Mutations in a minibinder against an ABC-type transport auxiliary lipoprotein

The target is an ABC-type transport auxiliary lipoprotein component domain-containing protein.

Target sequence: MQRKNSISTFFQLSLLLGLIIFTTSCGAQRTYQTAPPTEGLARFVIIEIPDFKTSLTYVPPDSLWSIPNEIADRLKRDQTFVGVSRSPLDVTEGVMVLEGTITKLEPKEWYEQAVRTVKVAAEVRFLDKRDHRVIAEATFEGTSKAGAVSGGVPFAYSRLADEIVRYINANYTP

Starting binder sequence: QPPISYRELLLALEFFLKNPKDFNPGAFFRFLKKTSGNPEEFKSFLEDSKEFKSTEEFVESFVKKFRKLQ

All structures and outcomes here are model predictions, untested by experiment.

1. In the model, does mutating the binder from D to I at position 22 and N to Q at position 24 tighten or loosen the complex? Result: It loosens it. In the starting design, our baseline, both loop residues form backbone hydrogen bonds with the target, D22 with target V84 and N24 with target V82. D22 also makes a salt bridge to target K76. The mutant cannot be placed reliably, so the cause is unclear.

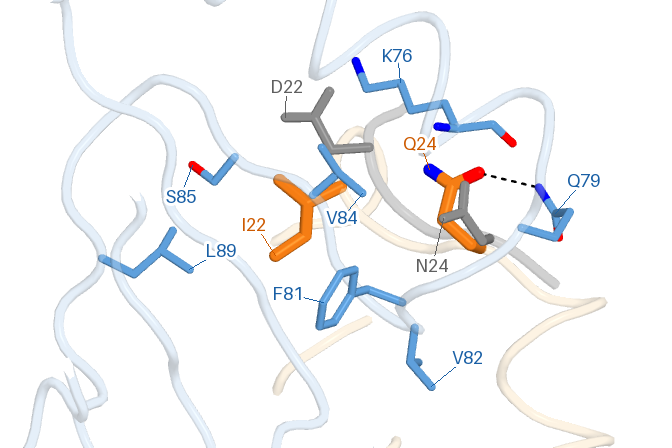
D to I at position 22 and N to Q at position 24, with old side chains gray, new ones orange and target residues, including K76, V82 and V84, blue. Throughout, dashed lines are the polar contacts of just the one model drawn; the discussion ignores those that don't recur across predictions.

2. What is the predicted net effect on binding of D to I at position 22 with F to I at position 28? Result: A large loss. The mutations remove the charge that pairs with target K76 and a second-helix ring that rests on target V82. No dependable pose emerges, and neither mutation can be blamed alone.

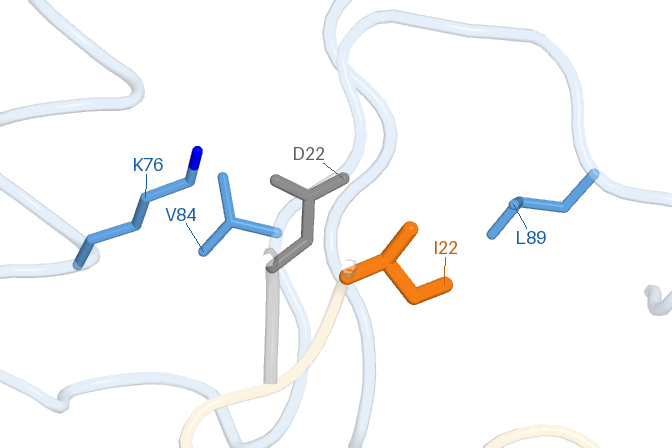
D to I at position 22, with target K76, V84 and L89.

3. Should K to E at position 18 with D to N at position 22 be avoided? Result: Yes, predicted binding drops sharply. Binder K18, in the first helix, has no lasting target contact, while asparagine at 22 keeps roughly aspartate's shape without its charge. The mutant's placement is too uncertain to show which matters.

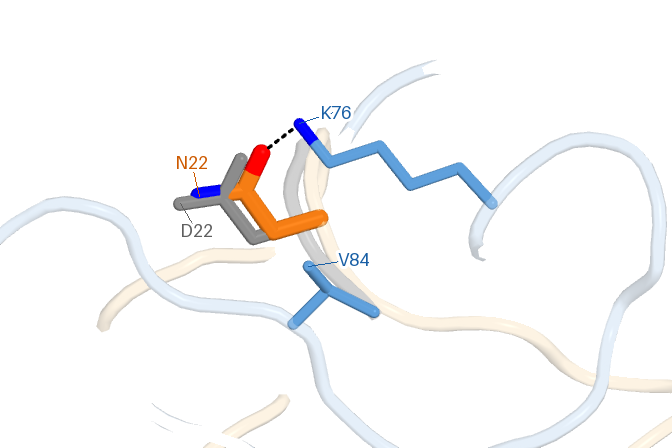
D to N at position 22, with target K76 and V84.

4. How does R to F at position 7 with A to S at position 12 look for binding? Result: Poor; modelled binding deteriorates greatly. In the binder's first helix, R7 forms a salt bridge with target E93, and A12 grazes target V45 and V82. Phenylalanine cannot pair with that charge, a plausible cost, though the mutant has no reliable pose to inspect.

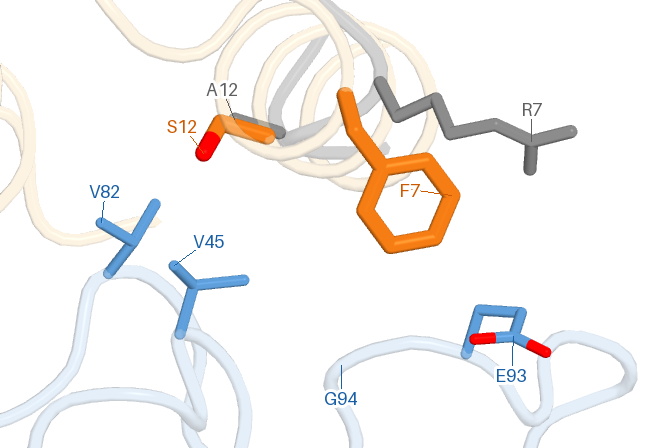
R to F at position 7 and A to S at position 12, with target V45, V82 and E93.

5. With F to T at position 15 and N to Q at position 24, would you expect a stronger or weaker binder? Result: Stronger in the model, and this becomes the baseline. In the first helix, F15 lies against target I46, G83, S85 and L89, whereas the smaller threonine meets target V91. Glutamine at 24 keeps the backbone bond to target V82, loses the hydrogen bond to target F81 and reaches target K76. The binder shifts, bringing its Q1 onto target E39 and its I4 onto target R43 and V45, while its E8 and L11 leave V45. The gain may reflect this new seating.

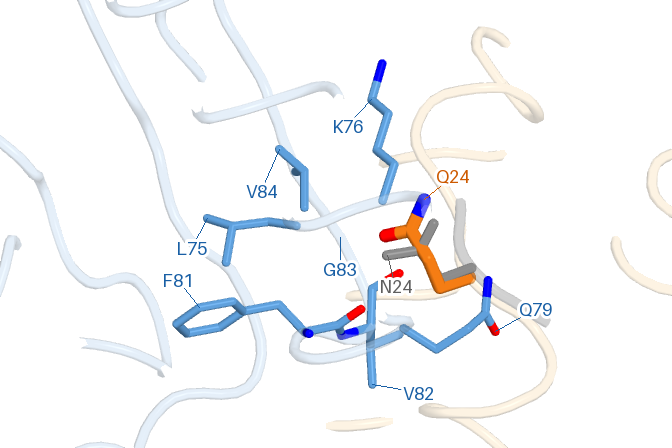
N to Q at position 24, with target K76, Q79 and V82.

6. Is the mutant with D to I at position 22 and D to E at position 48 predicted to be the better binder? Result: No, predicted worse. Isoleucine keeps the backbone bond to target V84 and trades the salt bridge with target K76 for packing against S85 and L89. Position 48, in the third helix, has no stable contact either way. Binder I4 leaves target R43 and binder L11 leaves target V91, but other contacts form, so the explanation is uncertain.

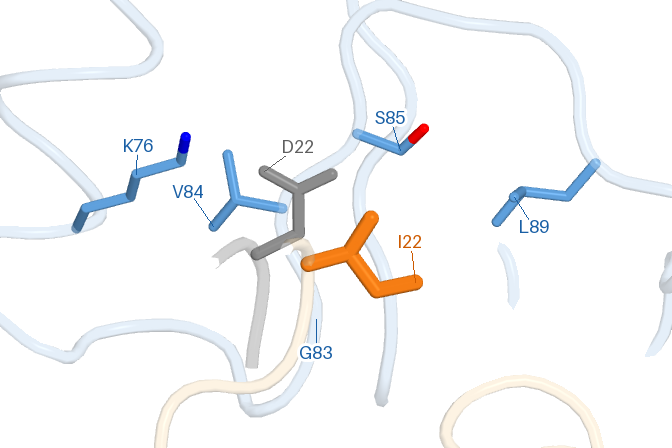
D to I at position 22, with target K76, V84, S85 and L89.

7. Do I to V at position 4 and E to I at position 8 tighten or loosen the modelled complex? Result: They tighten it, and both join the baseline. Valine, in the binder's opening loop, preserves packing against target R43 and V45. In the first helix, E8 pairs with target R43 but sits beside negatively charged target E93; isoleucine instead packs against target V45 and E93. Relieving repulsion and covering a nonpolar valine probably outweigh the lost salt bridge, although the mutations are not tested separately.

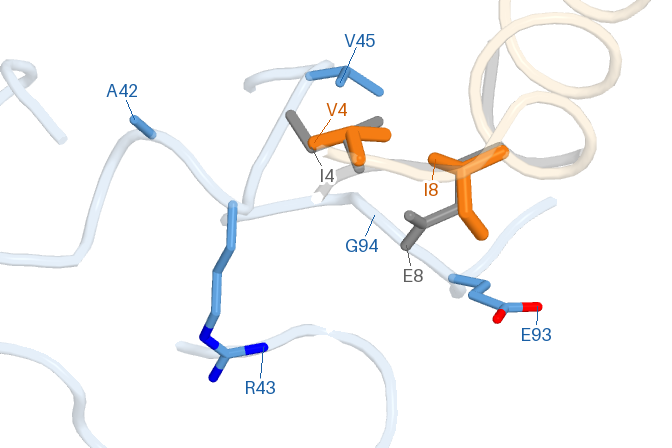
I to V at position 4 and E to I at position 8, with target R43, V45 and E93.

8. What is the net effect on predicted binding of A to G at position 12 with K to R at position 34? Result: A large loss. Glycine gives up most of alanine's contact with target I46 and may destabilize the first helix. Arginine, in the second helix, gains a hydrogen bond to the backbone of target A42, but binder V4 leaves target R43 and V45, and binder R30 loses its bond to target T80.

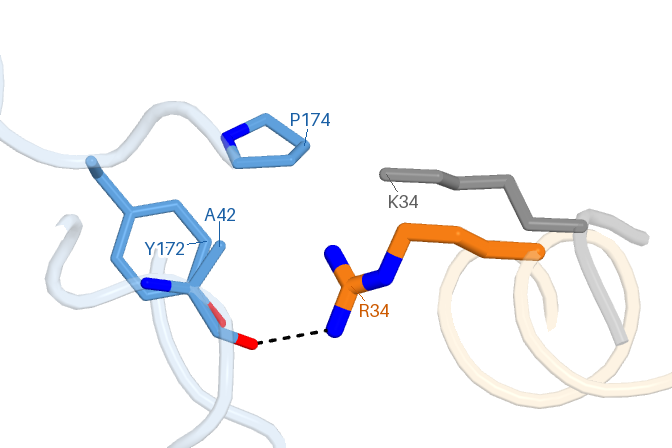
K to R at position 34, with target A42, Y172 and P174.

9. Should R to H at position 7 with A to I at position 27 be avoided? Result: Yes, computed binding falls steeply. Histidine replaces the salt bridge to target E93 with a hydrogen bond. Isoleucine, in the second helix, lies against target Q79, F81 and V82, while binder Q24 loses its packing against target K76 and Q79. Weaker charge pairing and crowding are both possible causes.

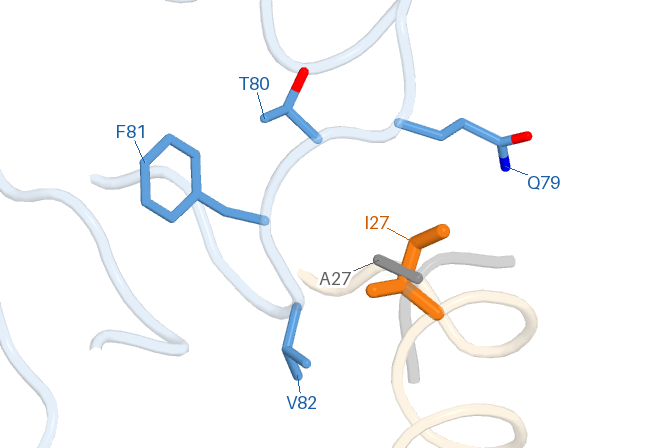
A to I at position 27, with target Q79, F81 and V82.

10. How does F to M at position 16 with D to I at position 22 look for binding? Result: Promising; predicted binding improves, making this the baseline. In the first helix, methionine keeps phenylalanine's contacts with target I46 and G83, adds V82 and vacates S85 and L89. Binder I22 covers those vacated residues, losing the salt bridge but keeping the backbone bond to target V84. Since I22 loses in mutants 1, 2 and 6, which all retain F16, the new side chains may complement each other, though those mutants also differ elsewhere.

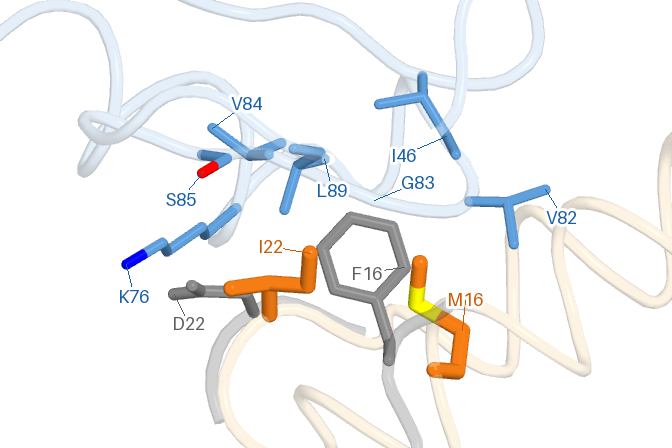
F to M at position 16 and D to I at position 22, with target I46, V84, S85 and L89.

11. On this baseline, would A to G at position 12 with K to R at position 34 give a stronger or weaker binder? Result: Much weaker, the model predicts. Arginine again bonds to the backbone of target A42, and binder R30 again loses target T80. Binder M16 also leaves target G83, and binder F28 leaves target V82. Binder A12 only brushes the target here, so any cost of glycine may lie in helix stability.

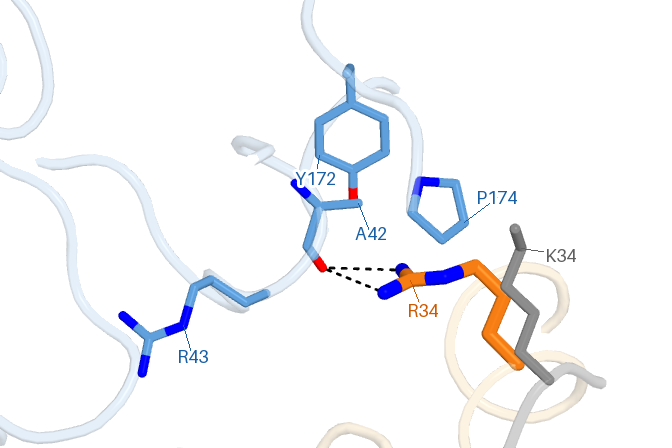
K to R at position 34, with target A42, R43 and P174.

12. Is the mutant with V to E at position 4 and K to G at position 33 predicted to bind better? Result: No, far worse. Glutamate loses valine's packing against target R43 and V45 and forms no lasting salt bridge with that arginine. Position 33 has no persistent target contact before or after, but glycine could weaken the second helix.

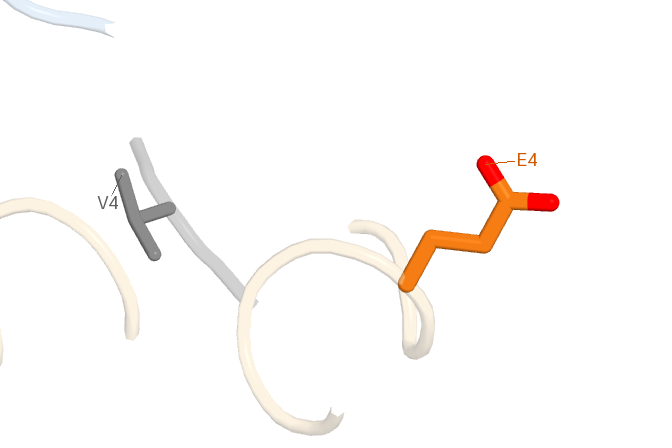
V to E at position 4, with the old binder overlaid on the new pose and no target residue near enough to draw.

13. Do N to Y at position 19 and R to K at position 30 tighten or loosen the modelled complex? Result: They loosen it greatly. Tyrosine, in a binder loop, gains packing against target L89 and V91. In the second helix, R30 bonds to the backbone of target Q79 and T80, whereas lysine merely skims target D78 and Q79. Arginine's broad, branched tip probably suits this loop better.

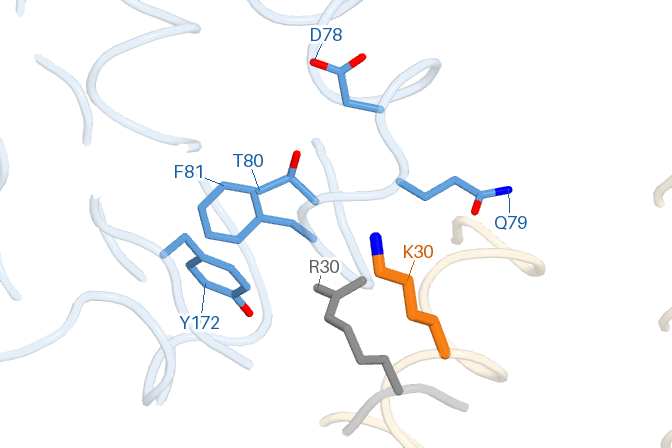
R to K at position 30, with target D78, Q79 and T80.

14. What net effect on binding is expected from F to M at position 28 with K to R at position 34? Result: A large predicted loss. Methionine scarcely reaches target V82, where phenylalanine packs. Arginine bonds to target A42, but binder V4 and I8 leave target V45, and binder F31 leaves target Y172. Every mutant with R34 sheds contacts elsewhere, suggesting that it disturbs the fit, though it is never tested alone.

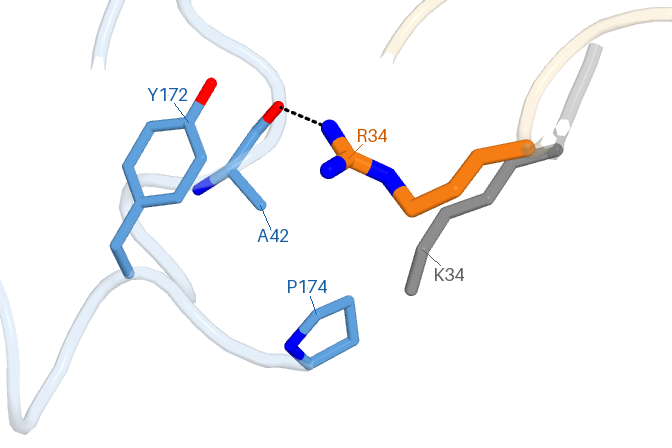
K to R at position 34, beside target A42, Y172 and P174.

15. Should L to A at position 9 with R to K at position 30 be avoided? Result: Yes, predicted binding drops heavily, and no trustworthy pose emerges. Binder L9 hardly meets target V45 but may support the binder's fold from the first helix. Losing the hydrogen bonds of binder R30 would fit mutant 13, but cannot be confirmed here.

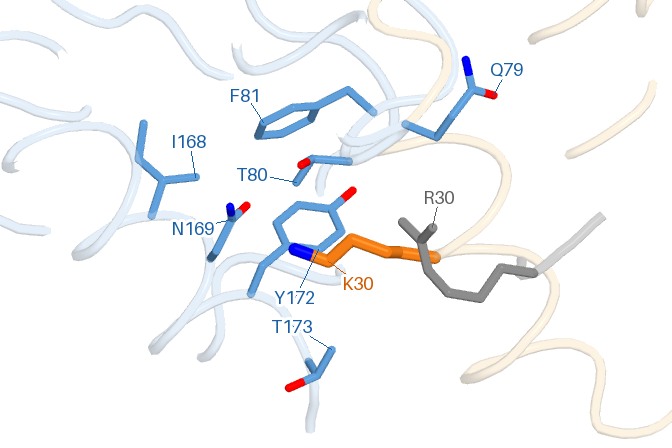
R to K at position 30, with the mutant overlaid on the baseline pose near target Q79, T80 and Y172.

16. How does Q to M at position 1 with F to Y at position 31 look for binding? Result: Poor; modelled binding deteriorates. At the binder's tip, methionine loses glutamine's faint contacts with target E39, G40 and R43. In the second helix, tyrosine keeps the ring's packing against target V45, V82 and Y172, adding hydrogen bonds to Y172 and the backbone of target A42 and F44. The contacts do not explain the loss, though burying a hydroxyl can be costly.

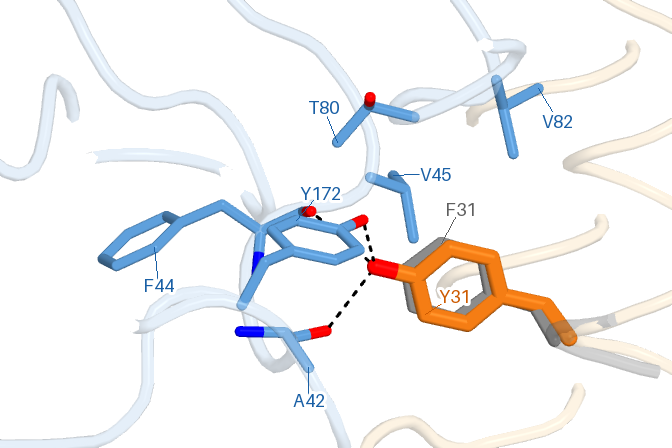
F to Y at position 31, with target A42, F44 and Y172.

The best design is mutant 10, which also carries the mutations of mutants 5 and 7. It has a confidently modelled interface and is predicted to bind far better than the starting design.

Final binder sequence: QPPVSYRILLLALETMLKNPKIFQPGAFFRFLKKTSGNPEEFKSFLEDSKEFKSTEEFVESFVKKFRKLQ

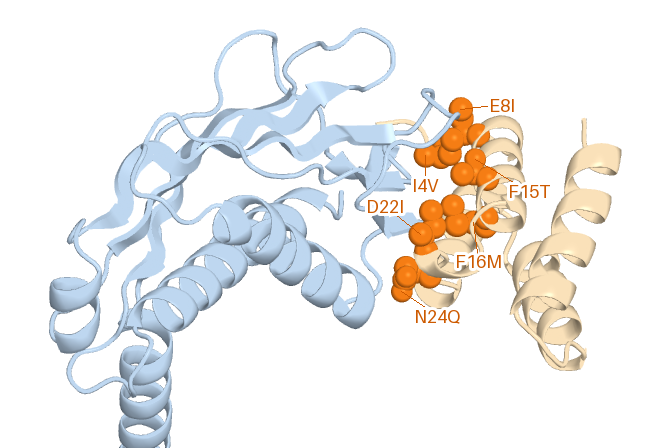
The final complex, with the target pale blue, the binder pale orange and side chains that differ from the start as orange spheres.

The predictions favor a binder that covers target V45, I46, V82 and L89 with largely nonpolar side chains: aliphatic V4 and I8, compact T15, M16 together with I22, small A27, and aromatic F23, F28 and F31. Polar contacts complete the interface. Binder R7 pairs with target E93, the backbone at binder positions 22 and 24 bonds to target V84 and V82, and binder Q24, G26 and R30 hold the target loop around Q79.

The predictions disfavor mutants that replace arginine at binder position 7 or 30, put glycine in a helix, charge position 4, enlarge position 27, remove the ring at 28, or add tyrosine at 31 or arginine at 34. Because the mutations come in pairs, each preference is an inference. An added hydrogen bond does not by itself signal a better design, so check what the rest of the interface gives up.